# Editing a nanobody against a TetR family regulator

Our target was a TetR family transcriptional regulator from a Rhodospirillaceae bacterium.

The target sequence: MSEKQRNKAESPNRKIILIDTTLSLAGELGWPSVTLQLIGKTANVPLSEVSAIFSSKWDILEAFRERTDLLLTAGKSANLSGQSAKDRLFDILMARIEIIEPWKAGIGSIARHAVAQPITGIRLFTSLNKSMECMIEHVNAKIQGPGKLIQSRGLTLIYLLVLRRWIGDHSSDLGPTMAELNERLISADQLISRICGWRKYQA

The starting nanobody, numbered sequentially along its chain: QVQLQESGGGLVQPGGSLRLSCAASGSSFSRYWFGWYRQPPGKQREWVATITVLGLTKYADSVKGRFAISRDNAKNTVYLQMNDLKPEDTAVYYCNARYRSSSSWGQGTQVTVSS

Computed backbone of the complex, before any changes:
Amino acid sequence: MSEKQRNKAESPNRKIILIDTTLSLAGELGWPSVTLQLIGKTANVPLSEVSAIFSSKWDILEAFRERTDLLLTAGKSANLSGQSAKDRLFDILMARIEIIEPWKAGIGSIARHAVAQPITGIRLFTSLNKSMECMIEHVNAKIQGPGKLIQSRGLTLIYLLVLRRWIGDHSSDLGPTMAELNERLISADQLISRICGWRKYQA
Amino acid sequence: QVQLQESGGGLVQPGGSLRLSCAASGSSFSRYWFGWYRQPPGKQREWVATITVLGLTKYADSVKGRFAISRDNAKNTVYLQMNDLKPEDTAVYYCNARYRSSSSWGQGTQVTVSS
Repeated sequence: MSEKQRNKAESPNRKIILIDTTLSLAGELGWPSVTLQLIGKTANVPLSEVSAIFSSKWDILEAFRERTDLLLTAGKSANLSGQSAKDRLFDILMARIEIIEPWKAGIGSIARHAVAQPITGIRLFTSLNKSMECMIEHVNAKIQGPGKLIQSRGLTLIYLLVLRRWIGDHSSDLGPTMAELNERLISADQLISRICGWRKYQA
Repeated sequence: QVQLQESGGGLVQPGGSLRLSCAASGSSFSRYWFGWYRQPPGKQREWVATITVLGLTKYADSVKGRFAISRDNAKNTVYLQMNDLKPEDTAVYYCNARYRSSSSWGQGTQVTVSS
């Protein structure tokens, strides 16, 4: 079997398996215990093949983030008449939480590690900010003017606070998580309205 | 706000099957998470199953493999297919809908599993 032909046929399935295995191991054993060697052993993928695809377990997390965002944006933009930008952001971020729900234990372990390790926290914030820019773009929720640079970072902070609630939310309907996200988006929307109104008068 | 009405309950023998329906009226059915809950005689209400906006499903361990939750957005209806019913499944079954900070409940439908 040619190397080129085998790589074409196997790479997407292999990436999926490695990502899923990584998140599962993080939940079962804790993030610090997860290594590329353990991932490969658990997934029945030689370490040489794991290393050819991913340089580190952090690259696997980035691939998880990218896969999550791809799943969210593969459908049509839900730009419904009469729905505000705040409401579109609520819908897409709750959908994002639905997609990651199976990996809650693993994500919780990574979050606990990030709290203990500031460099890890900065890395994860920067990575999730890319996702928030993507979400804002996909649902056509960009604000105009200088606030747009702050918008994605503000949404990243909101999302991280909601993830904190979500990690501790054991309810069947994620009521507390939904309430947190809704309240945070309302507060942010009110703040943006004051800032944009202030800038309008300066012009 | 959504208004919910359950139906399809009744008396069934052990090992039998029932299909519960939850008809939703009001706005925006497709944005809601739906759940089935049950209240056995003399006990507190307990969770049975959840279906999300994206169609992901979750089940209580006691019903996993026997019950199936589904939704039909075109008919604004949520279903609970209950197979291999046991006497301990006897309860009033409630439909629940959640979106943002609001939560709505139906009036319930009685399911009795008895010889």

All the structures and outcomes I'll describe were predicted rather than measured, and real binding may differ.

## The CDR3 and CDR2 side chains

With Y99K, the first design likely ranked far below the starting nanobody, our initial reference, as a binder. In CDR3, Y99 had rested against the target's F90 and hydrogen-bonded to its D91. With lysine there, the nanobody could not be placed reliably on the target. A positive charge might seem a good match for an aspartate, but I suspect a flexible chain was a poor substitute for a ring tipped with a hydroxyl.

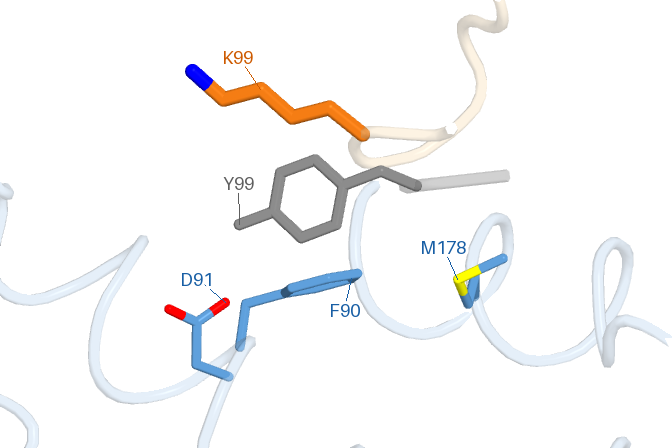
Here is Y99K, with the old side chain in gray, the new one in orange, and the target's F90, D91 and M178 in blue. Throughout, dashed lines are the polar contacts of just the one model drawn; the description keeps to bonds found in a majority of the models.

If I had to sum up the prediction for L54F with Y99L, it'd be "much worse." The CDR2 leucine had nestled against the target's A95, E98 and I99, while the CDR3 edit removed the ring and hydroxyl that had met the target's F90 and D91. Again no trustworthy arrangement emerged, so I couldn't inspect new contacts or divide the blame.

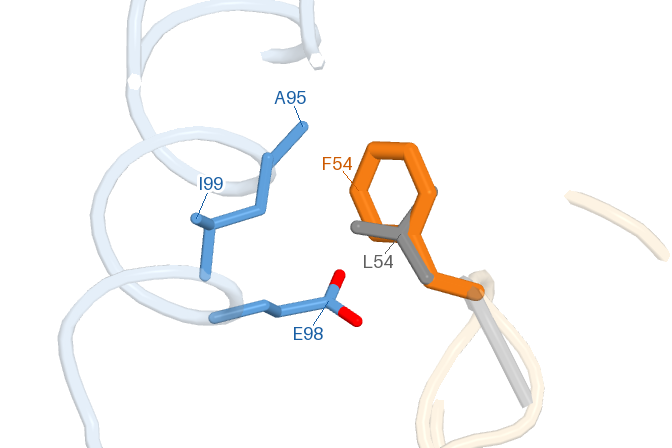
L54F is shown beside the target's A95, E98 and I99, with the variant superimposed on the earlier design's pose.

The design combining K58Y and R98Y was built from the same reference, and it was predicted to be by far the weaker binder. K58 in CDR2 had formed a salt bridge with the target's E101, and R98 in CDR3 another with its D173. Tyrosine cannot supply that charge, which may explain the loss, although the binding geometry was too uncertain to check.

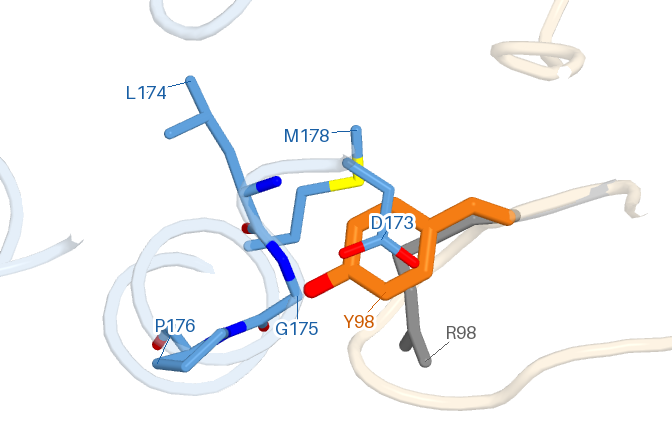
R98Y appears near the target's D173, G175 and M178, with the variant overlaid on the earlier design's pose.

In terms of predicted binding, K58R was a step backward from the reference. Arginine kept the charge, yet it gave up the salt bridge to the target's E101 and hydrogen-bonded to the backbone of its S172. The binder's W33 also picked up contact with the target's M94. My reading is that the pairing with glutamate mattered more than simply having a positive charge nearby.

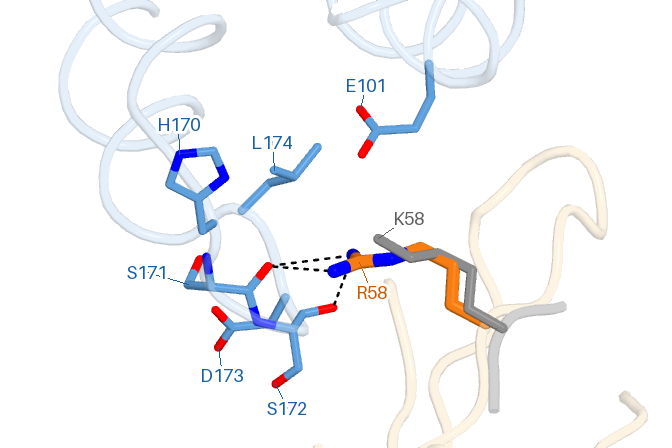
This is K58R, with the target's E101 and its stretch from H170 to L174.

With R100Y, the design likely fell below the reference as a binder. This CDR3 arginine had lain along the target's D87, F90 and N182, forming a salt bridge with the aspartate. Tyrosine stayed against F90 and N182 but offered D87 only a hydrogen bond. The lost charge pairing probably outweighed a new contact between the binder's S101 and the target's A179.

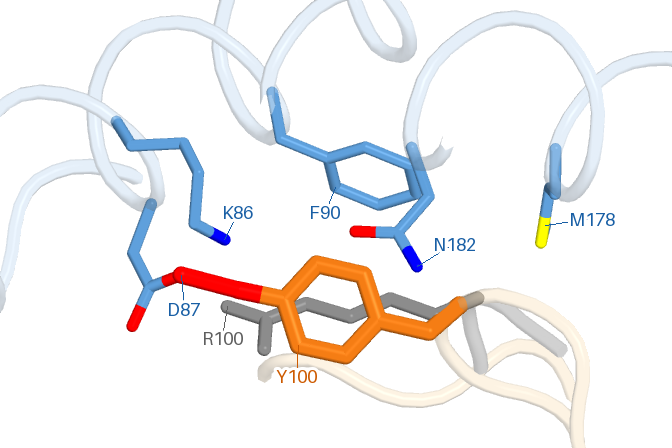
R100Y is seen among the target's K86, D87, F90 and N182.

## Around the target's E98 and S172

If I had to put the prediction for W33Y in a word, it'd be "better." In CDR1, tyrosine did what tryptophan had done, hydrogen-bonding to the target's E98 and fitting against its E98, D173, L174 and M178. Nearby, the binder's L56 shifted its contact from the target's E98 to E101. The smaller ring may have fitted more comfortably, but the contacts didn't settle why. This design became the reference.

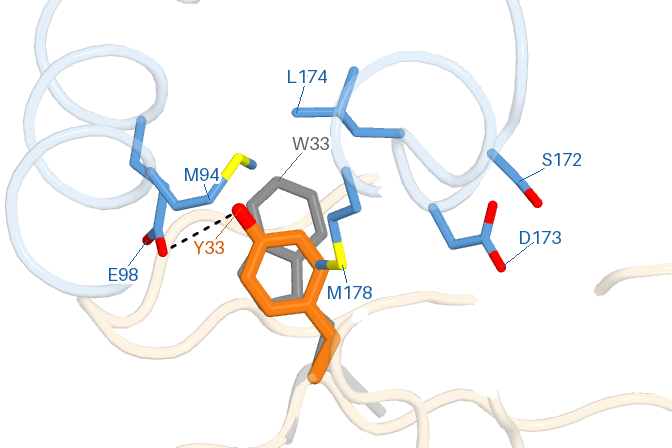
W33Y is shown with the target's E98, D173, L174 and M178.

The T50S design was built from that new reference, and it came out as a much weaker binder in the prediction. Both threonine and serine at this CDR2 position hydrogen-bonded to the backbone of the target's S172, but serine lost the contact with its D173. Threonine's methyl group may have filled a small space or steadied the hydroxyl, though the drop was large for so modest a change.

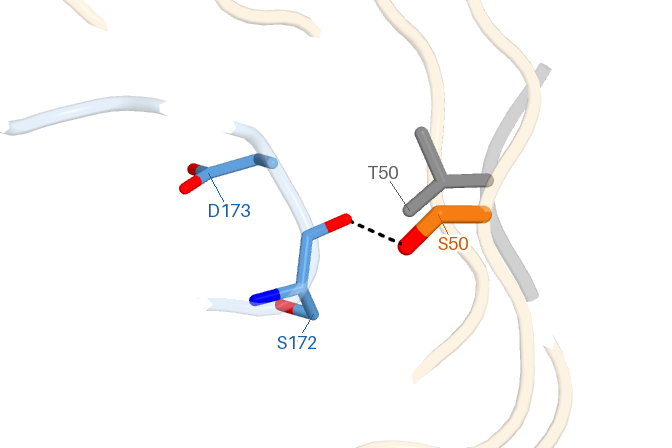
Here T50S sits beside the target's S172 and D173.

For expected binding, T52V together with R100Y was a long step back from the reference. In CDR2, valine still touched the target's E98 but lacked threonine's hydrogen bond to it. Y100 again surrendered the salt bridge to the target's D87, hydrogen-bonding to that residue and to K86, while the binder's R31 gained a bridge to D87. R100Y had already done harm on an earlier reference, so I couldn't assign this loss to valine alone.

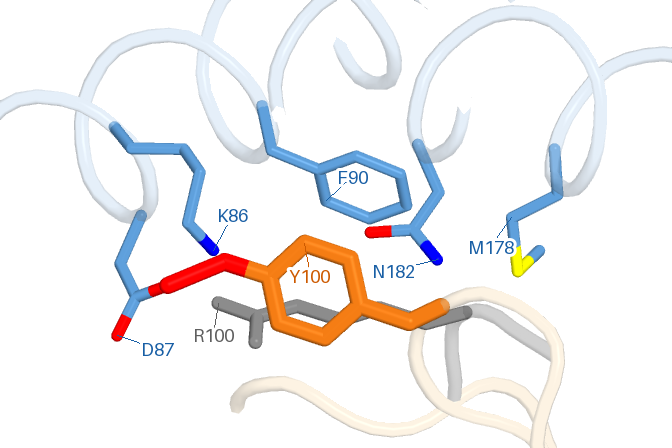
The R100Y edit of this pair is drawn with the target's K86, D87, F90 and N182.

With T52A, the design likely ranked above the reference as a binder. Alanine also gave up the hydrogen bond to the target's E98 while staying in contact. This time, the backbone at the binder's G55 and L56 gained hydrogen bonds to E98, L56 leaned against it again, and the binder's Y33 let go of it. I infer that a smaller side chain let the glutamate settle into the CDR2 loop, where backbone amides would suit its carboxylate. The reference now carried W33Y and T52A.

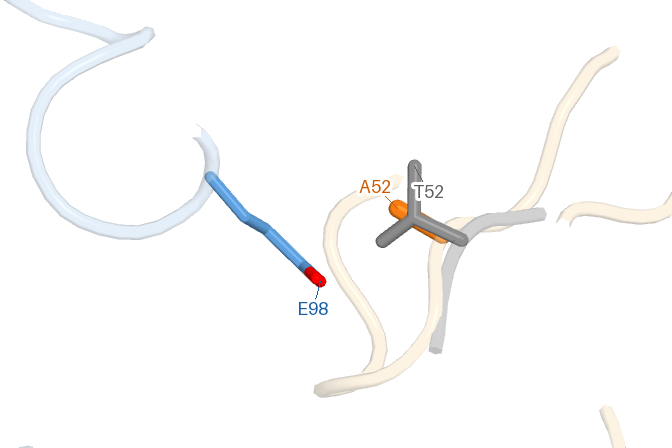
T52A is shown next to the target's E98.

My summary of the prediction for T50Y with R98N would be "far worse." Y50 touched the target's S172 without threonine's hydrogen bond. R98 had stretched across the target's D173, G175 and M178, whereas the short, neutral asparagine only grazed D173 and M178 and lost the salt bridge. The binder's Y33 also came away from the target's D173 and L174, and its framework Y37 lost a hydrogen bond to S172. Together, the edits seemed to unsettle the hold on this whole target loop.

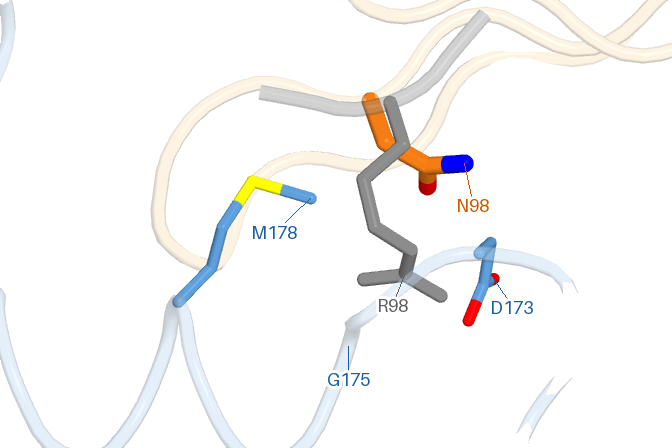
R98N appears with the target's D173, G175 and M178.

Built from the same reference, the design with T50G and R98H was modelled as the weaker binder. Glycine made no consistent contact with the target, and histidine stayed against the target's D173 and M178 without arginine's salt bridge. Histidine is shorter and mostly uncharged at neutral pH, so it probably suited the aspartate less well, but either edit could have caused the decline.

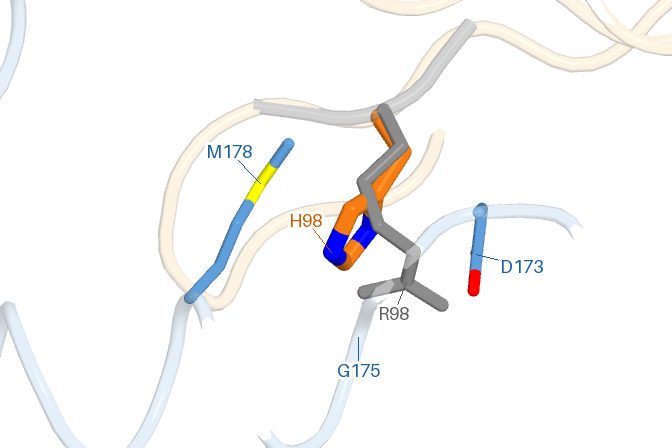
This view shows R98H beside the target's D173, G175 and M178.

## The CDR2 tip and the target's acidic helix

In terms of computed binding, L54Y lost ground to the reference. Tyrosine kept leucine's contacts with the target's A95 and E98, and its backbone still hydrogen-bonded to E98, but it no longer met the target's I99. A branched aliphatic side chain apparently matched this small hydrophobic patch better than a flat ring did.

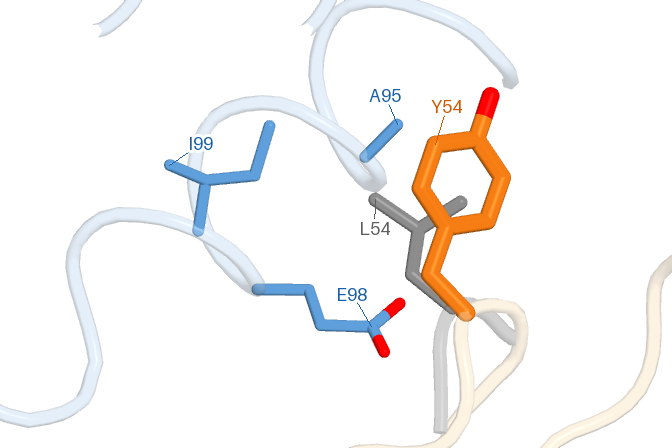
L54Y is drawn with the target's A95, E98 and I99.

With V53N, the design likely placed below the reference as a binder. This CDR2 position hydrogen-bonded to the target's E98 through its backbone both before and after, so the contacts didn't explain the result. Valine may have helped shape the loop, but that is a guess.

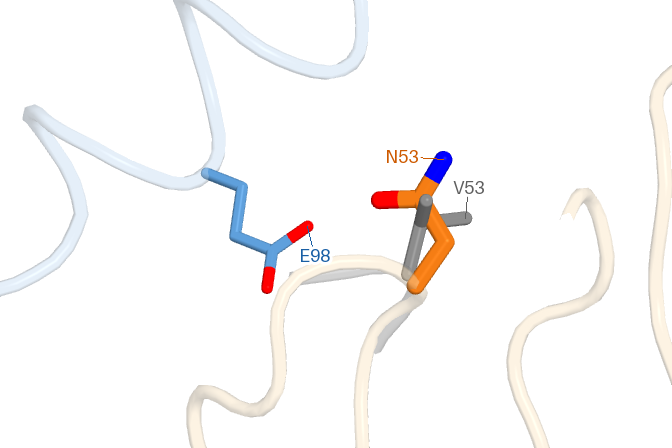
Here is V53N alongside the target's E98.

If I had to sum up L54K with Y99F, the predicted verdict would be "much worse." Lysine preserved leucine's contacts with the target's A95, E98 and I99, though it brought a charge to a partly hydrophobic patch. Phenylalanine lost the hydrogen bond to the target's D91 and the contact with its F90, merely brushing D91 and M178. Perhaps tyrosine's hydroxyl had held the ring in place, but this design didn't separate the edits.

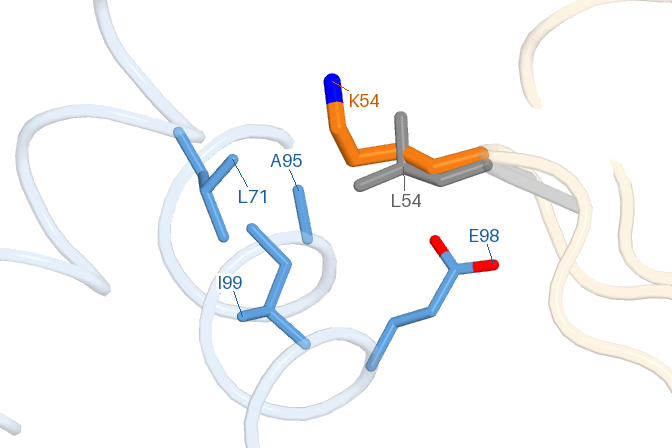
L54K is seen among the target's L71, A95, E98 and I99.

The design pairing R31Q with L56I came from the same reference and was expected to bind far more weakly. In CDR1, glutamine replaced arginine's salt bridge to the target's D91 with a hydrogen bond and no longer reached its Q83. In CDR2, isoleucine kept the interactions with the target's E98 but lost touch with E101. The missing charge and the altered branching could each have contributed.

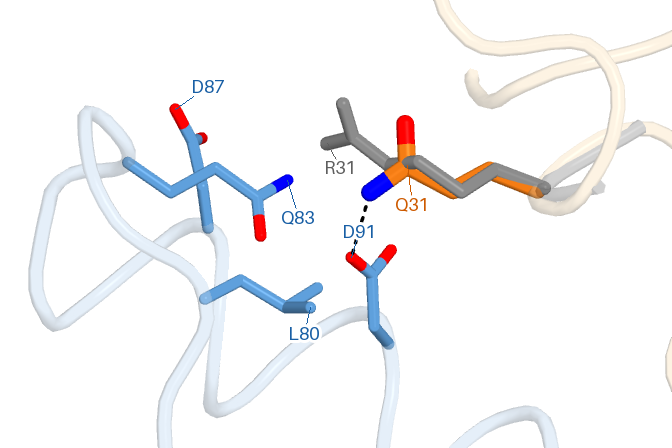
R31Q is shown with the target's L80, Q83, D87 and D91.

For predicted binding, V53R was a large step backward from the reference. Arginine retained the backbone hydrogen bond to the target's E98 and also reached its D91, adding a salt bridge and a hydrogen bond to that residue's backbone. Those gains didn't account for the outcome. Arginine may have competed with the binder's R31 for D91, or, as with asparagine, the loop may have missed its valine.

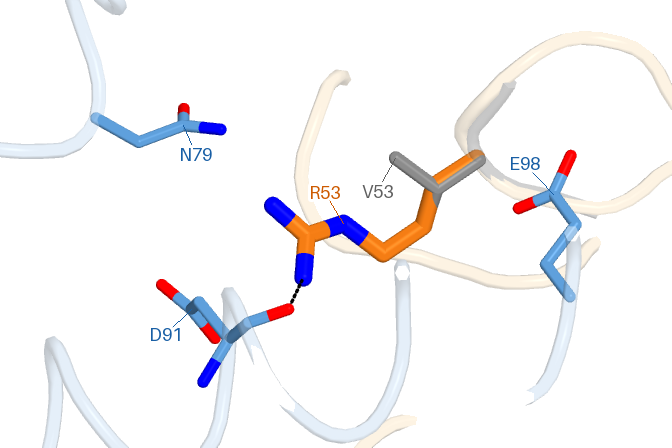
V53R appears beside the target's N79, D91 and E98.

## Near the target's D87 and F90

With R100K and S101I, the design likely stood above the reference as a binder. Lysine kept the salt bridge to the target's D87 and the contacts with its F90 and N182, and like arginine it sat near the target's positively charged K86. Serine had only skimmed the target's A179 and N182, whereas isoleucine settled against A179. Adding hydrophobic contact while preserving the charge is a plausible explanation, although neither edit was tested alone. Both were carried into the reference.

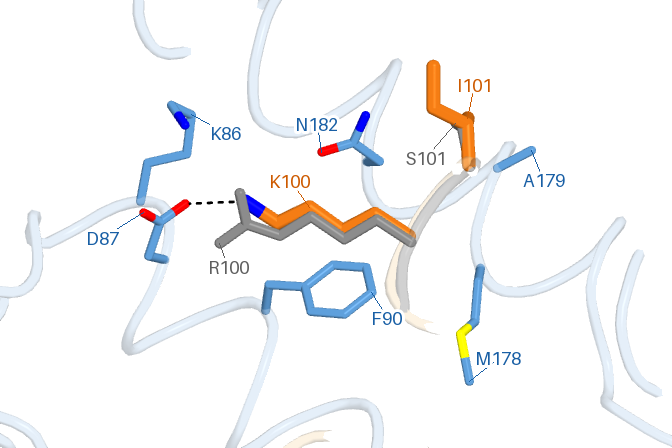
R100K and S101I are drawn with the target's K86, D87, F90, A179 and N182.

I'd sum up the prediction for V53H with K100W as "far worse." Histidine touched the target's A95, but the position lost its backbone hydrogen bond to E98. Tryptophan lay against the target's D87, F90 and N182 with no salt bridge. Farther away, the binder's Y33 lost contact with the target's D173, and its Y37 lost the hydrogen bond to S172. The bulkier rings may together have shifted how the nanobody sat.

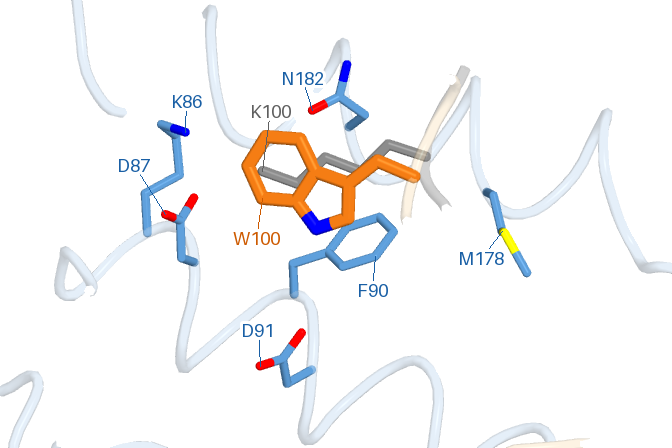
K100W is shown among the target's K86, D87, F90 and N182.

## The interface as a whole

The best design overall carried W33Y, T52A, R100K and S101I. It was predicted to be a far better binder than the starting nanobody, and its interface was modelled with confidence.

Its sequence: QVQLQESGGGLVQPGGSLRLSCAASGSSFSRYYFGWYRQPPGKQREWVATIAVLGLTKYADSVKGRFAISRDNAKNTVYLQMNDLKPEDTAVYYCNARYKISSSWGQGTQVTVSS

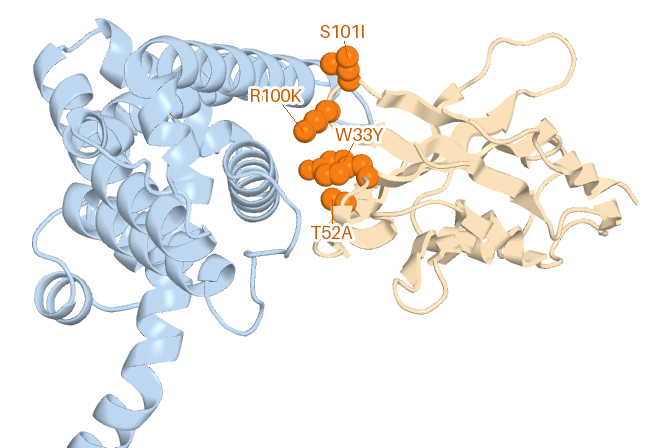
The whole final complex is shown with the target in pale blue, the binder in pale orange, and the side chains that differ from the start as orange spheres.

So what did this target want from a binder? The predictions favored positive side chains placed to meet its acidic residues: the binder's R31, K58, R98 and K100 paired with the target's D91, E101, D173 and D87, respectively. Placement seemed to matter as well as charge, since arginine fared worse than lysine at binder position 58 and much worse than valine at 53.

Around the target's E98, they favored a small alanine at binder position 52, with the backbone from V53 to L56 supplying hydrogen bonds and L54 covering the target's A95 and I99. Along the target's S172 to L174, they preferred tyrosine at binder position 33 and threonine at 50, accompanied by the framework's Y37 and W47, which were never edited. In CDR3, they favored keeping Y99 against the target's F90 and D91 and, alongside K100, a hydrophobic I101 against the target's A179.

The predictions argued against trading those salt bridges for neutral side chains, putting rings at the CDR2 tip, or replacing the binder's T50, V53 or Y99, though some of that evidence came from paired edits. What they favored were modest changes in size and shape that left the charge pairs intact.